Designing a minibinder for an ATP synthase delta/epsilon subunit domain

A tyrosine sits on a strand of this target, in a site where hydrophobic side chains mix with charged ones. The target is a Pseudomonadota protein containing the N-terminal domain of the ATP synthase F1 delta/epsilon subunit, and the binder has 93 residues. All structures and binding effects here are computed and would need experiments to confirm them.

Target sequence: MANNLNLEIISLKGIVLKCDCNMAVVPSIEGELGIMYGHESVIAKLKIGQITVFDDKQNILKQIEVSGGYAEMHGADKLSVLID

Starting binder: DEYIERAYLVLRFDDDGDLVDVRLFFSVIEVDPDDDDDDDETLYAVRDPDDVDVELVGDTIIINVNVDGRDYRFVGTYVAVDDNYYVGKLELQ

A model of the two together, with the target as the first chain:
């Protein structure tokens, strides 16, 4: 996978997921937000829902329950997510 | 009127004990009591270690930060998620 999104999801229980992926969809309070490599910088406040992580063939790699937190896209390729 | 929801914190130190990465996320919500539809929410992400003052006292972490000319003091507990890598959820003091 060229041009990977570097995803890190962290909680007080530890590192929930650290991987390279094609896209992560997060449950932002403003609606679902899909983030890929090259997405502009953004901070999103998360609501109850699921983070869905996709590979480059549109398969779901992982689905993670969220009750709150923040997601931040930084630079061209780094998505950091802190959850409850 | 304004209030601040719980802040989320990540800290990373190098092997010499210097703070090399910080991520502090919080929201400031301004409530206009005369207009129910006009709650202003501003999201902050603080990433520069030079912008935060970090104090560890036992199991307690204290963060002082100045954002948009305002001083905020957050206090809470933290856990290690890896070597030199800490996560906390903090309340405004």
């Amino acid at each position: 996978m060229a041009n990977n999104l570097n995803l890190e999801i962290i909680s007080l229980k530890g590192i929930v997921l650290k991987c390279d992926c094609n896209m992560a969809v997060v449950p932002s309070i403003e609606g679902e937000l899909g983030i890929m490599y090259g997405h502009e910088s953004v901070i999103a406040k998360l609501k109850i829902g699921q983070i869905t992580v996709f590979d480059d063939k549109q398969n779901i790699l992982k689905q993670i329950e969220v009750s709150g937190g923040y997601a931040e896209m930084h630079g061209a390729d780094k998505l950091s997510v802190l959850i409850d | 009127d304004e209030y601040i929801e719980r802040a989320y914190l990540v800290l990373r130190f190098d092997d010499d004990g210097d703070l090399v990465d910080v991520r502090l996320f919080f929201s400031v919500i301004e409530v206009d009591p005369d207009d129910d539809d006009d709650d202003d929410e501003t999201l902050y992400a603080v990433r520069d270690p030079d912008d935060v003052d970090v104090e560890l006292v036992g199991d307690t972490i204290i963060i002082n930060v100045n954002v948009d000319g305002r001083d905020y003091r957050f206090v809470g507990t933290y856990v290690a998620v890896d070597d030199n890598y800490y996560v906390g959820k903090l309340e405004l003091q």

Each mutant is compared with the parent sequence, meaning the best design so far. Changes are always in the binder, and the parent carries forward unless a mutant replaces it.

1. What do R12->Y and R47->K do together? Strand residue R12 grazes target E8, while loop residue R47 lies against target E72 and H74, forming a salt bridge with E72. Prediction: The mutant ranks worse. K47 keeps its bridge but loses H74, Y12 makes no lasting contact, and binder R23 loses its bridge to target E8. Either change could be responsible.

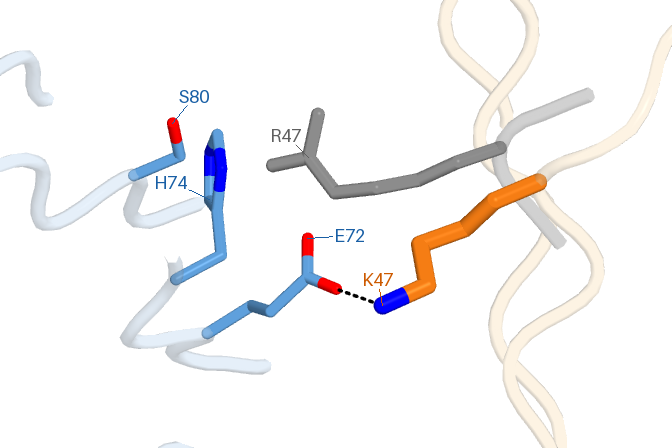
R47->K beside target E72, H74 and S80, with the old side chain gray, the new one orange and target residues blue. Throughout, dashed lines are the polar contacts of just the one model drawn; the discussion ignores those that don't recur across predictions.

2. How does Y44->F fare? This strand tyrosine only brushes target I43. Prediction: The ranking is about the same. F44 makes the same faint contact, so the hydroxyl probably contributes little.

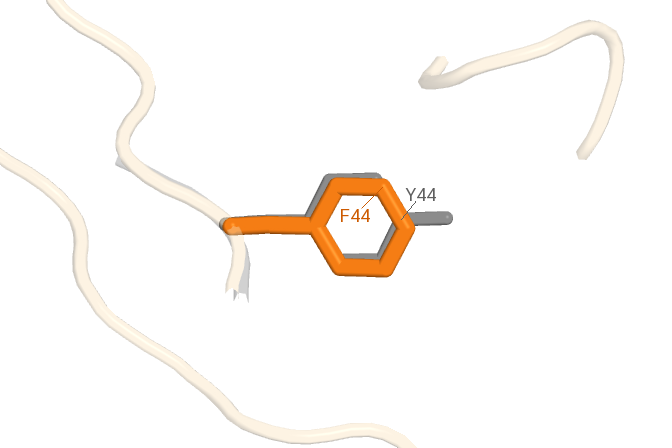
Y44->F, with no target residue near enough to draw.

3. What follows from S27->N? On its strand, S27 hydrogen-bonds to target Y70, including through the backbone. Prediction: This is a poorer predicted binder. N27 still bonds to Y70, but the backbone hydrogen bond disappears. The larger amide may disturb the close approach that serine allows.

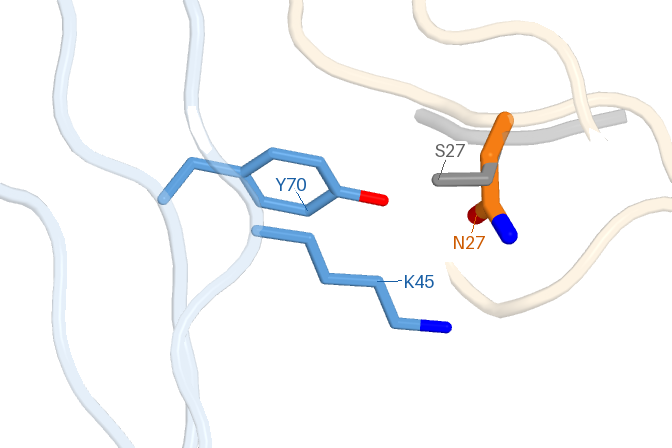
S27->N with target K45 and Y70.

4. What about R47->Q, at the arginine touching target E72 and H74? Prediction: It ranks worse. Q47 offers E72 only a hydrogen bond. Binder R23 abandons target E8 and S80 to pair with E72, and binder V81 loses target I15. Removing the positive charge seems to draw R23 away from its own partners.

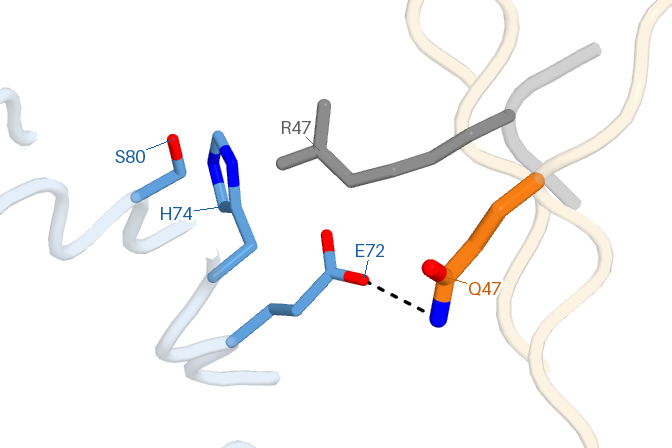
R47->Q with target E72, H74 and S80.

5. How do Y44->L and Y85->H combine? Y44 skims target I43, while strand residue Y85 rests on target E8, I10 and I15 and hydrogen-bonds to E8. Prediction: The pair is predicted to destabilize the complex. L44 still skims I43, but H85 scarcely reaches E8 and I10. The shorter ring is a plausible cause, though the leucine may also matter.

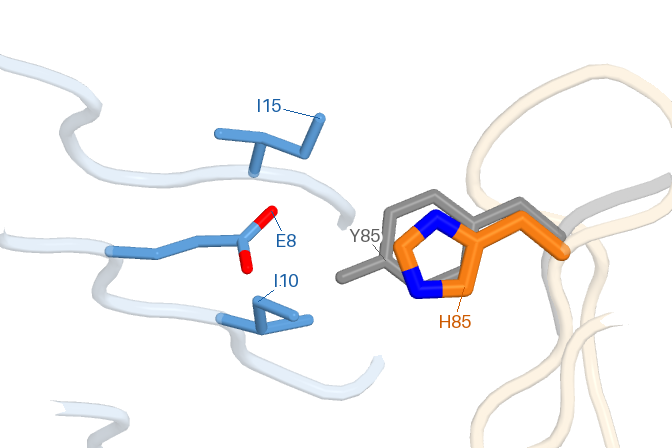
Y85->H with target E8, I10 and I15.

6. What is the effect of E5->I? This loop glutamate forms a salt bridge with target K45. Prediction: A poorer predicted binder results. I5 finds no steady partner, suggesting that a hydrophobic side chain cannot make up for the lost charge pair.

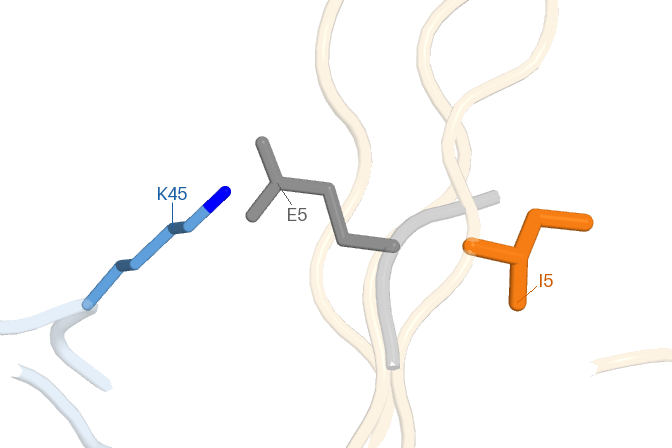
E5->I with target K45.

7. Where do Y8->R and E91->D lead? Strand residue Y8 covers target G69, Y70, L82 and D84 and hydrogen-bonds to D84; E91, on another strand, has no regular partner. Prediction: The ranking hardly moves. R8 keeps Y70 and L82 and forms a salt bridge with D84, while D91 remains unpaired. Target S80 trades its hydrogen bond with binder R23 for one with R47, and some packing on target E72 and I15 is lost. The gains and losses may cancel.

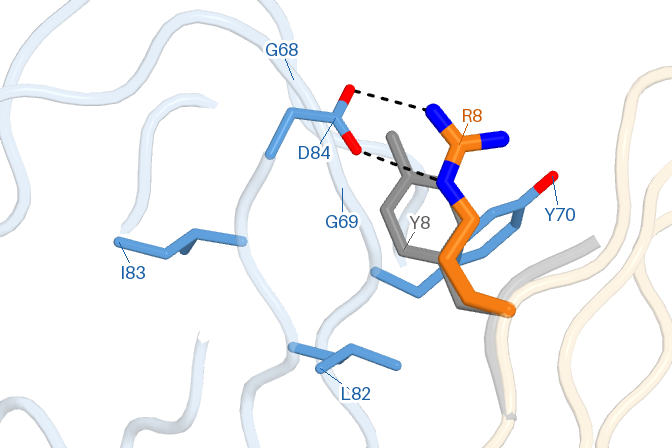
Y8->R with target G69, Y70, L82 and D84 among its neighbours.

8. What happens with E5->K and Y85->L? E5 pairs with target K45, and Y85 spans target E8, I10 and I15. Prediction: The mutant ranks worse. K5 puts a positive charge near K45, and L85 retains only I15. Binder R12 gains a bridge to E8, and binder D82 replaces V81 against I15. Repulsion and the missing tyrosine could both contribute.

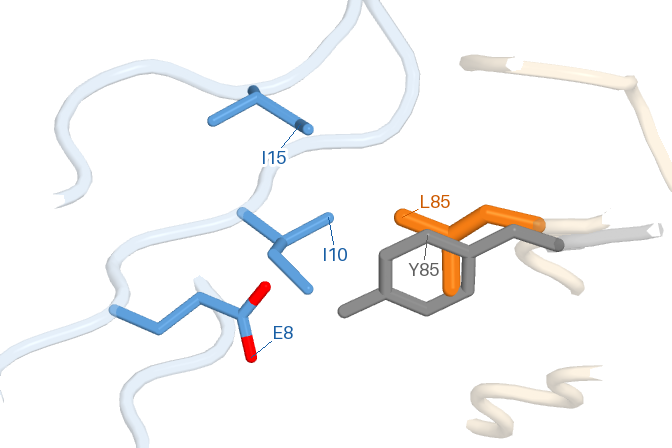
Y85->L with target E8, I10 and I15.

9. How does F26->N turn out? This strand phenylalanine has only glancing contact with target Y70. Prediction: It ranks far worse, and no reliable bound arrangement emerges. So small a contact cannot explain this. F26 may instead support the binder's fold, holding its neighbours F25 and S27 in place.

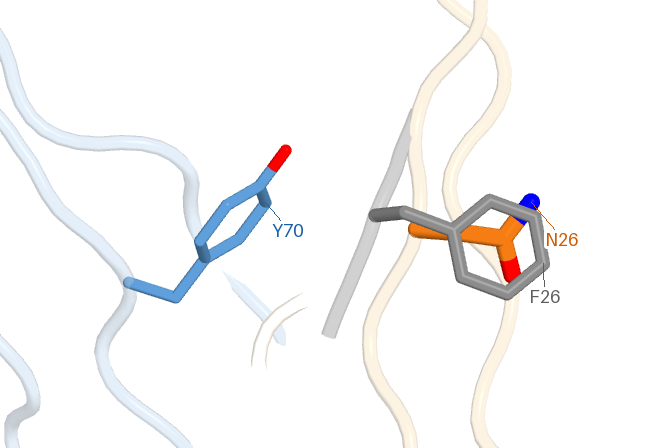
F26->N with target Y70.

10. And F26->M, at the same residue beside target Y70? Prediction: This mutant also ranks worse, though less severely than the asparagine mutant. M26 brushes Y70 as before. Methionine may supply some of the ring's hydrophobic bulk without matching its shape.

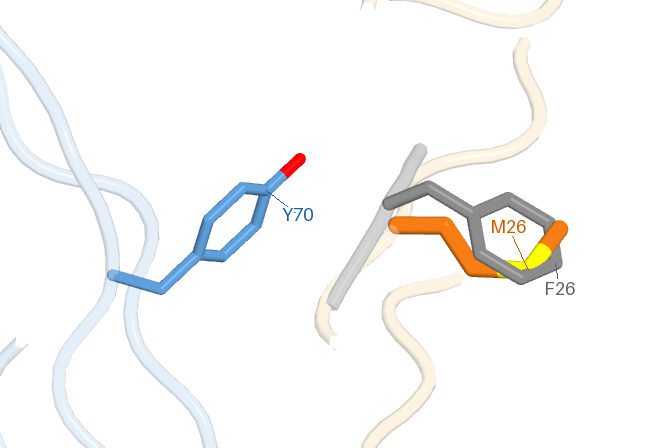
F26->M with target Y70.

11. What does R6->P do? This loop arginine has no lasting contact with the target. Prediction: The mutant is a better predicted binder and becomes the parent sequence. P6 has no steady contact either, but binder Y8 now reaches target I83, and binder L43 meets target Y70. Proline restricts the backbone, which may help seat these side chains.

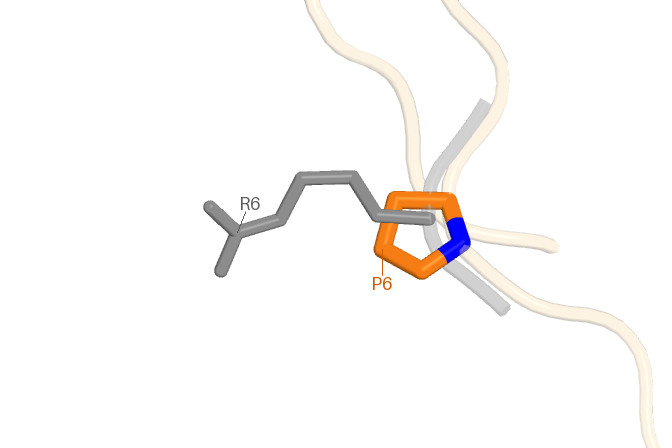
R6->P, with no target residue close enough to show.

12. How do F26->L and S27->D fare together? F26 grazes target Y70, and S27 hydrogen-bonds to it. Prediction: They are predicted to destabilize the complex greatly. L26 still grazes Y70, and D27 keeps the backbone bond while gaining a salt bridge to target K45. However, binder F25 loses target I43, and binder L43 loses Y70. Disturbed packing may outweigh the new bridge, but the two changes cannot be separated.

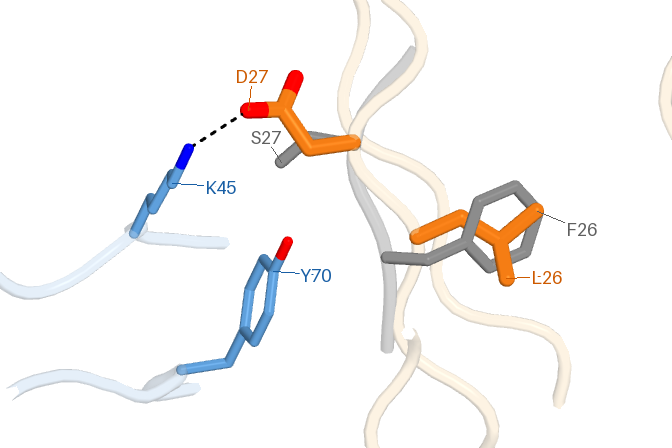
F26->L and S27->D with target K45 and Y70.

13. What comes of D82->A and V87->A? Both are strand residues: D82 has no steady partner, while V87 sits against target I10 and L12. Prediction: The mutant ranks better and takes over as the parent sequence, keeping P6. A82 remains unpaired, and A87 only lightly touches target I10, S11 and L12. These contacts do not explain the gain, and neither alanine can be credited alone.

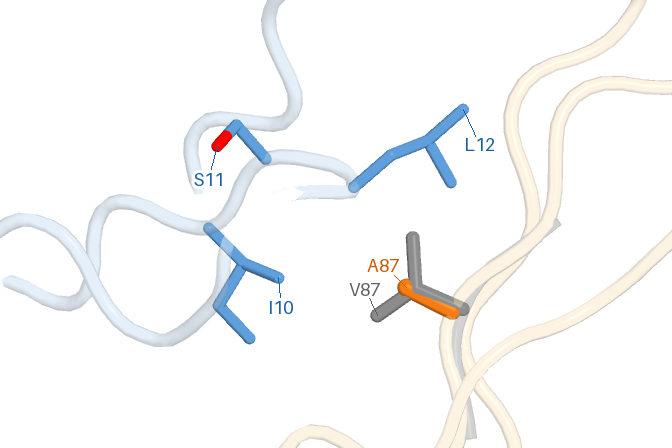
V87->A with target I10, S11 and L12.

14. What about F26->E with S27->Q? F26 skims target Y70, while S27 both rests against it and hydrogen-bonds to it. Prediction: This is a far poorer predicted binder, with no dependable placement on the target. A charge at position 26 may disrupt the fold, and glutamine may crowd position 27; their separate effects are unknown.

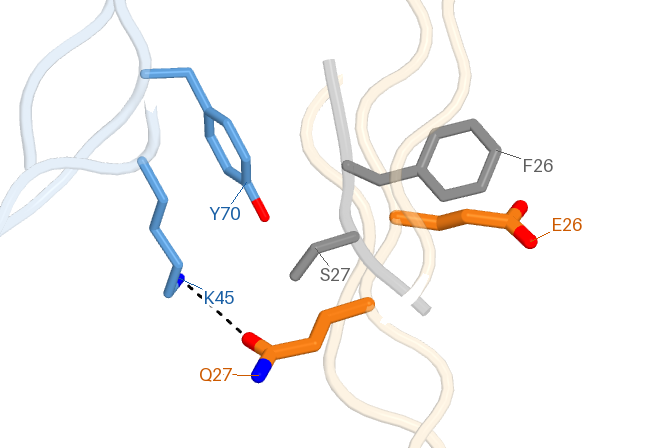
F26->E and S27->Q with target K45 and Y70.

15. How do D1->G and E5->D compare with the parent? D1 starts the first strand with no regular partner, and E5 bridges to target K45. Prediction: The two designs rank about level. G1 stays unpaired, D5 keeps the bridge, and binder S27 gains a hydrogen bond to K45. Negative charge seems to matter more than length at position 5.

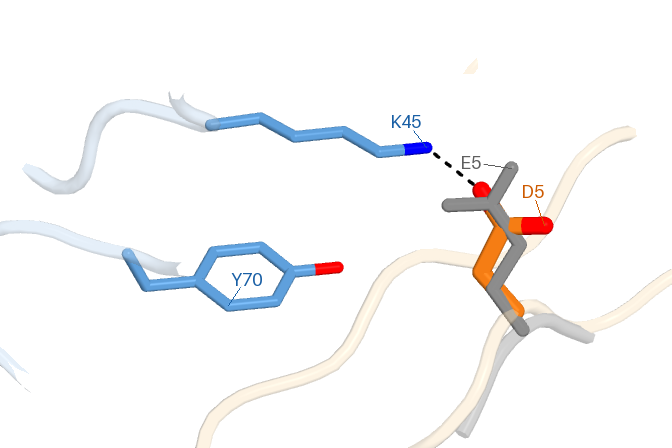
E5->D with target K45 and Y70.

16. What results from F25->A? This strand residue's ring lies across target I43, Y70, E72 and L82. Prediction: The mutant ranks worse. A25 keeps only Y70, and binder S27 stops packing against that tyrosine. A methyl group is probably too small to cover this largely hydrophobic patch.

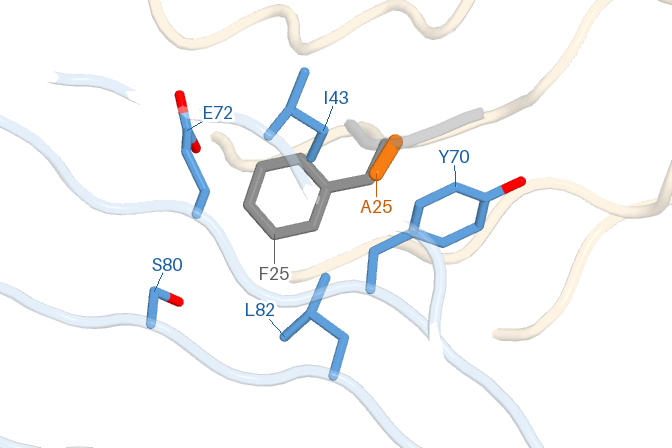
F25->A with target I43, Y70, E72, S80 and L82.

The best design carries R6->P, D82->A and V87->A. It ranks far better than the start, and its interface is modelled with confidence.

Final binder: DEYIEPAYLVLRFDDDGDLVDVRLFFSVIEVDPDDDDDDDETLYAVRDPDDVDVELVGDTIIINVNVDGRDYRFVGTYVAVADNYYAGKLELQ

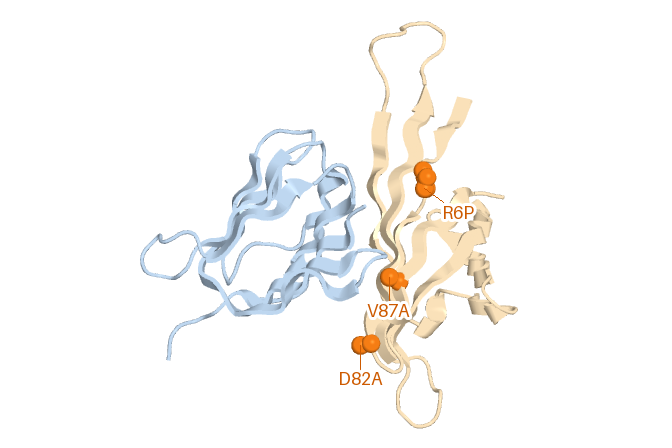
The final complex, with the target pale blue, the binder pale orange and side chains that differ from the start as orange spheres.

What does this target want from a binder? The predictions favor broad hydrophobic coverage around target I43, Y70 and L82, supplied by binder F25 with Y8, V10 and L43. Arginine at position 8 appears tolerable, at least alongside E91->D. Beside target Y70, they favor a small serine at position 27 that preserves the backbone hydrogen bond. Binder Y85 suits target E8, I10 and I15 by combining a ring with a hydroxyl, although its replacements come only in paired changes.

Around this packing, the predictions favor complementary charges: an acid at binder position 5 for target K45, and arginine at position 47 for target E72. Binder R23, E41 and K89 add salt bridges to target E8, K45 and D84, respectively, though these positions are untested.

Among residues with little target contact, they favor phenylalanine at binder position 26, proline at 6, and alanines at 82 and 87 as a pair. They weigh against replacing F26, shrinking F25, enlarging S27, neutralizing R47, or placing a hydrophobic or positive side chain at position 5.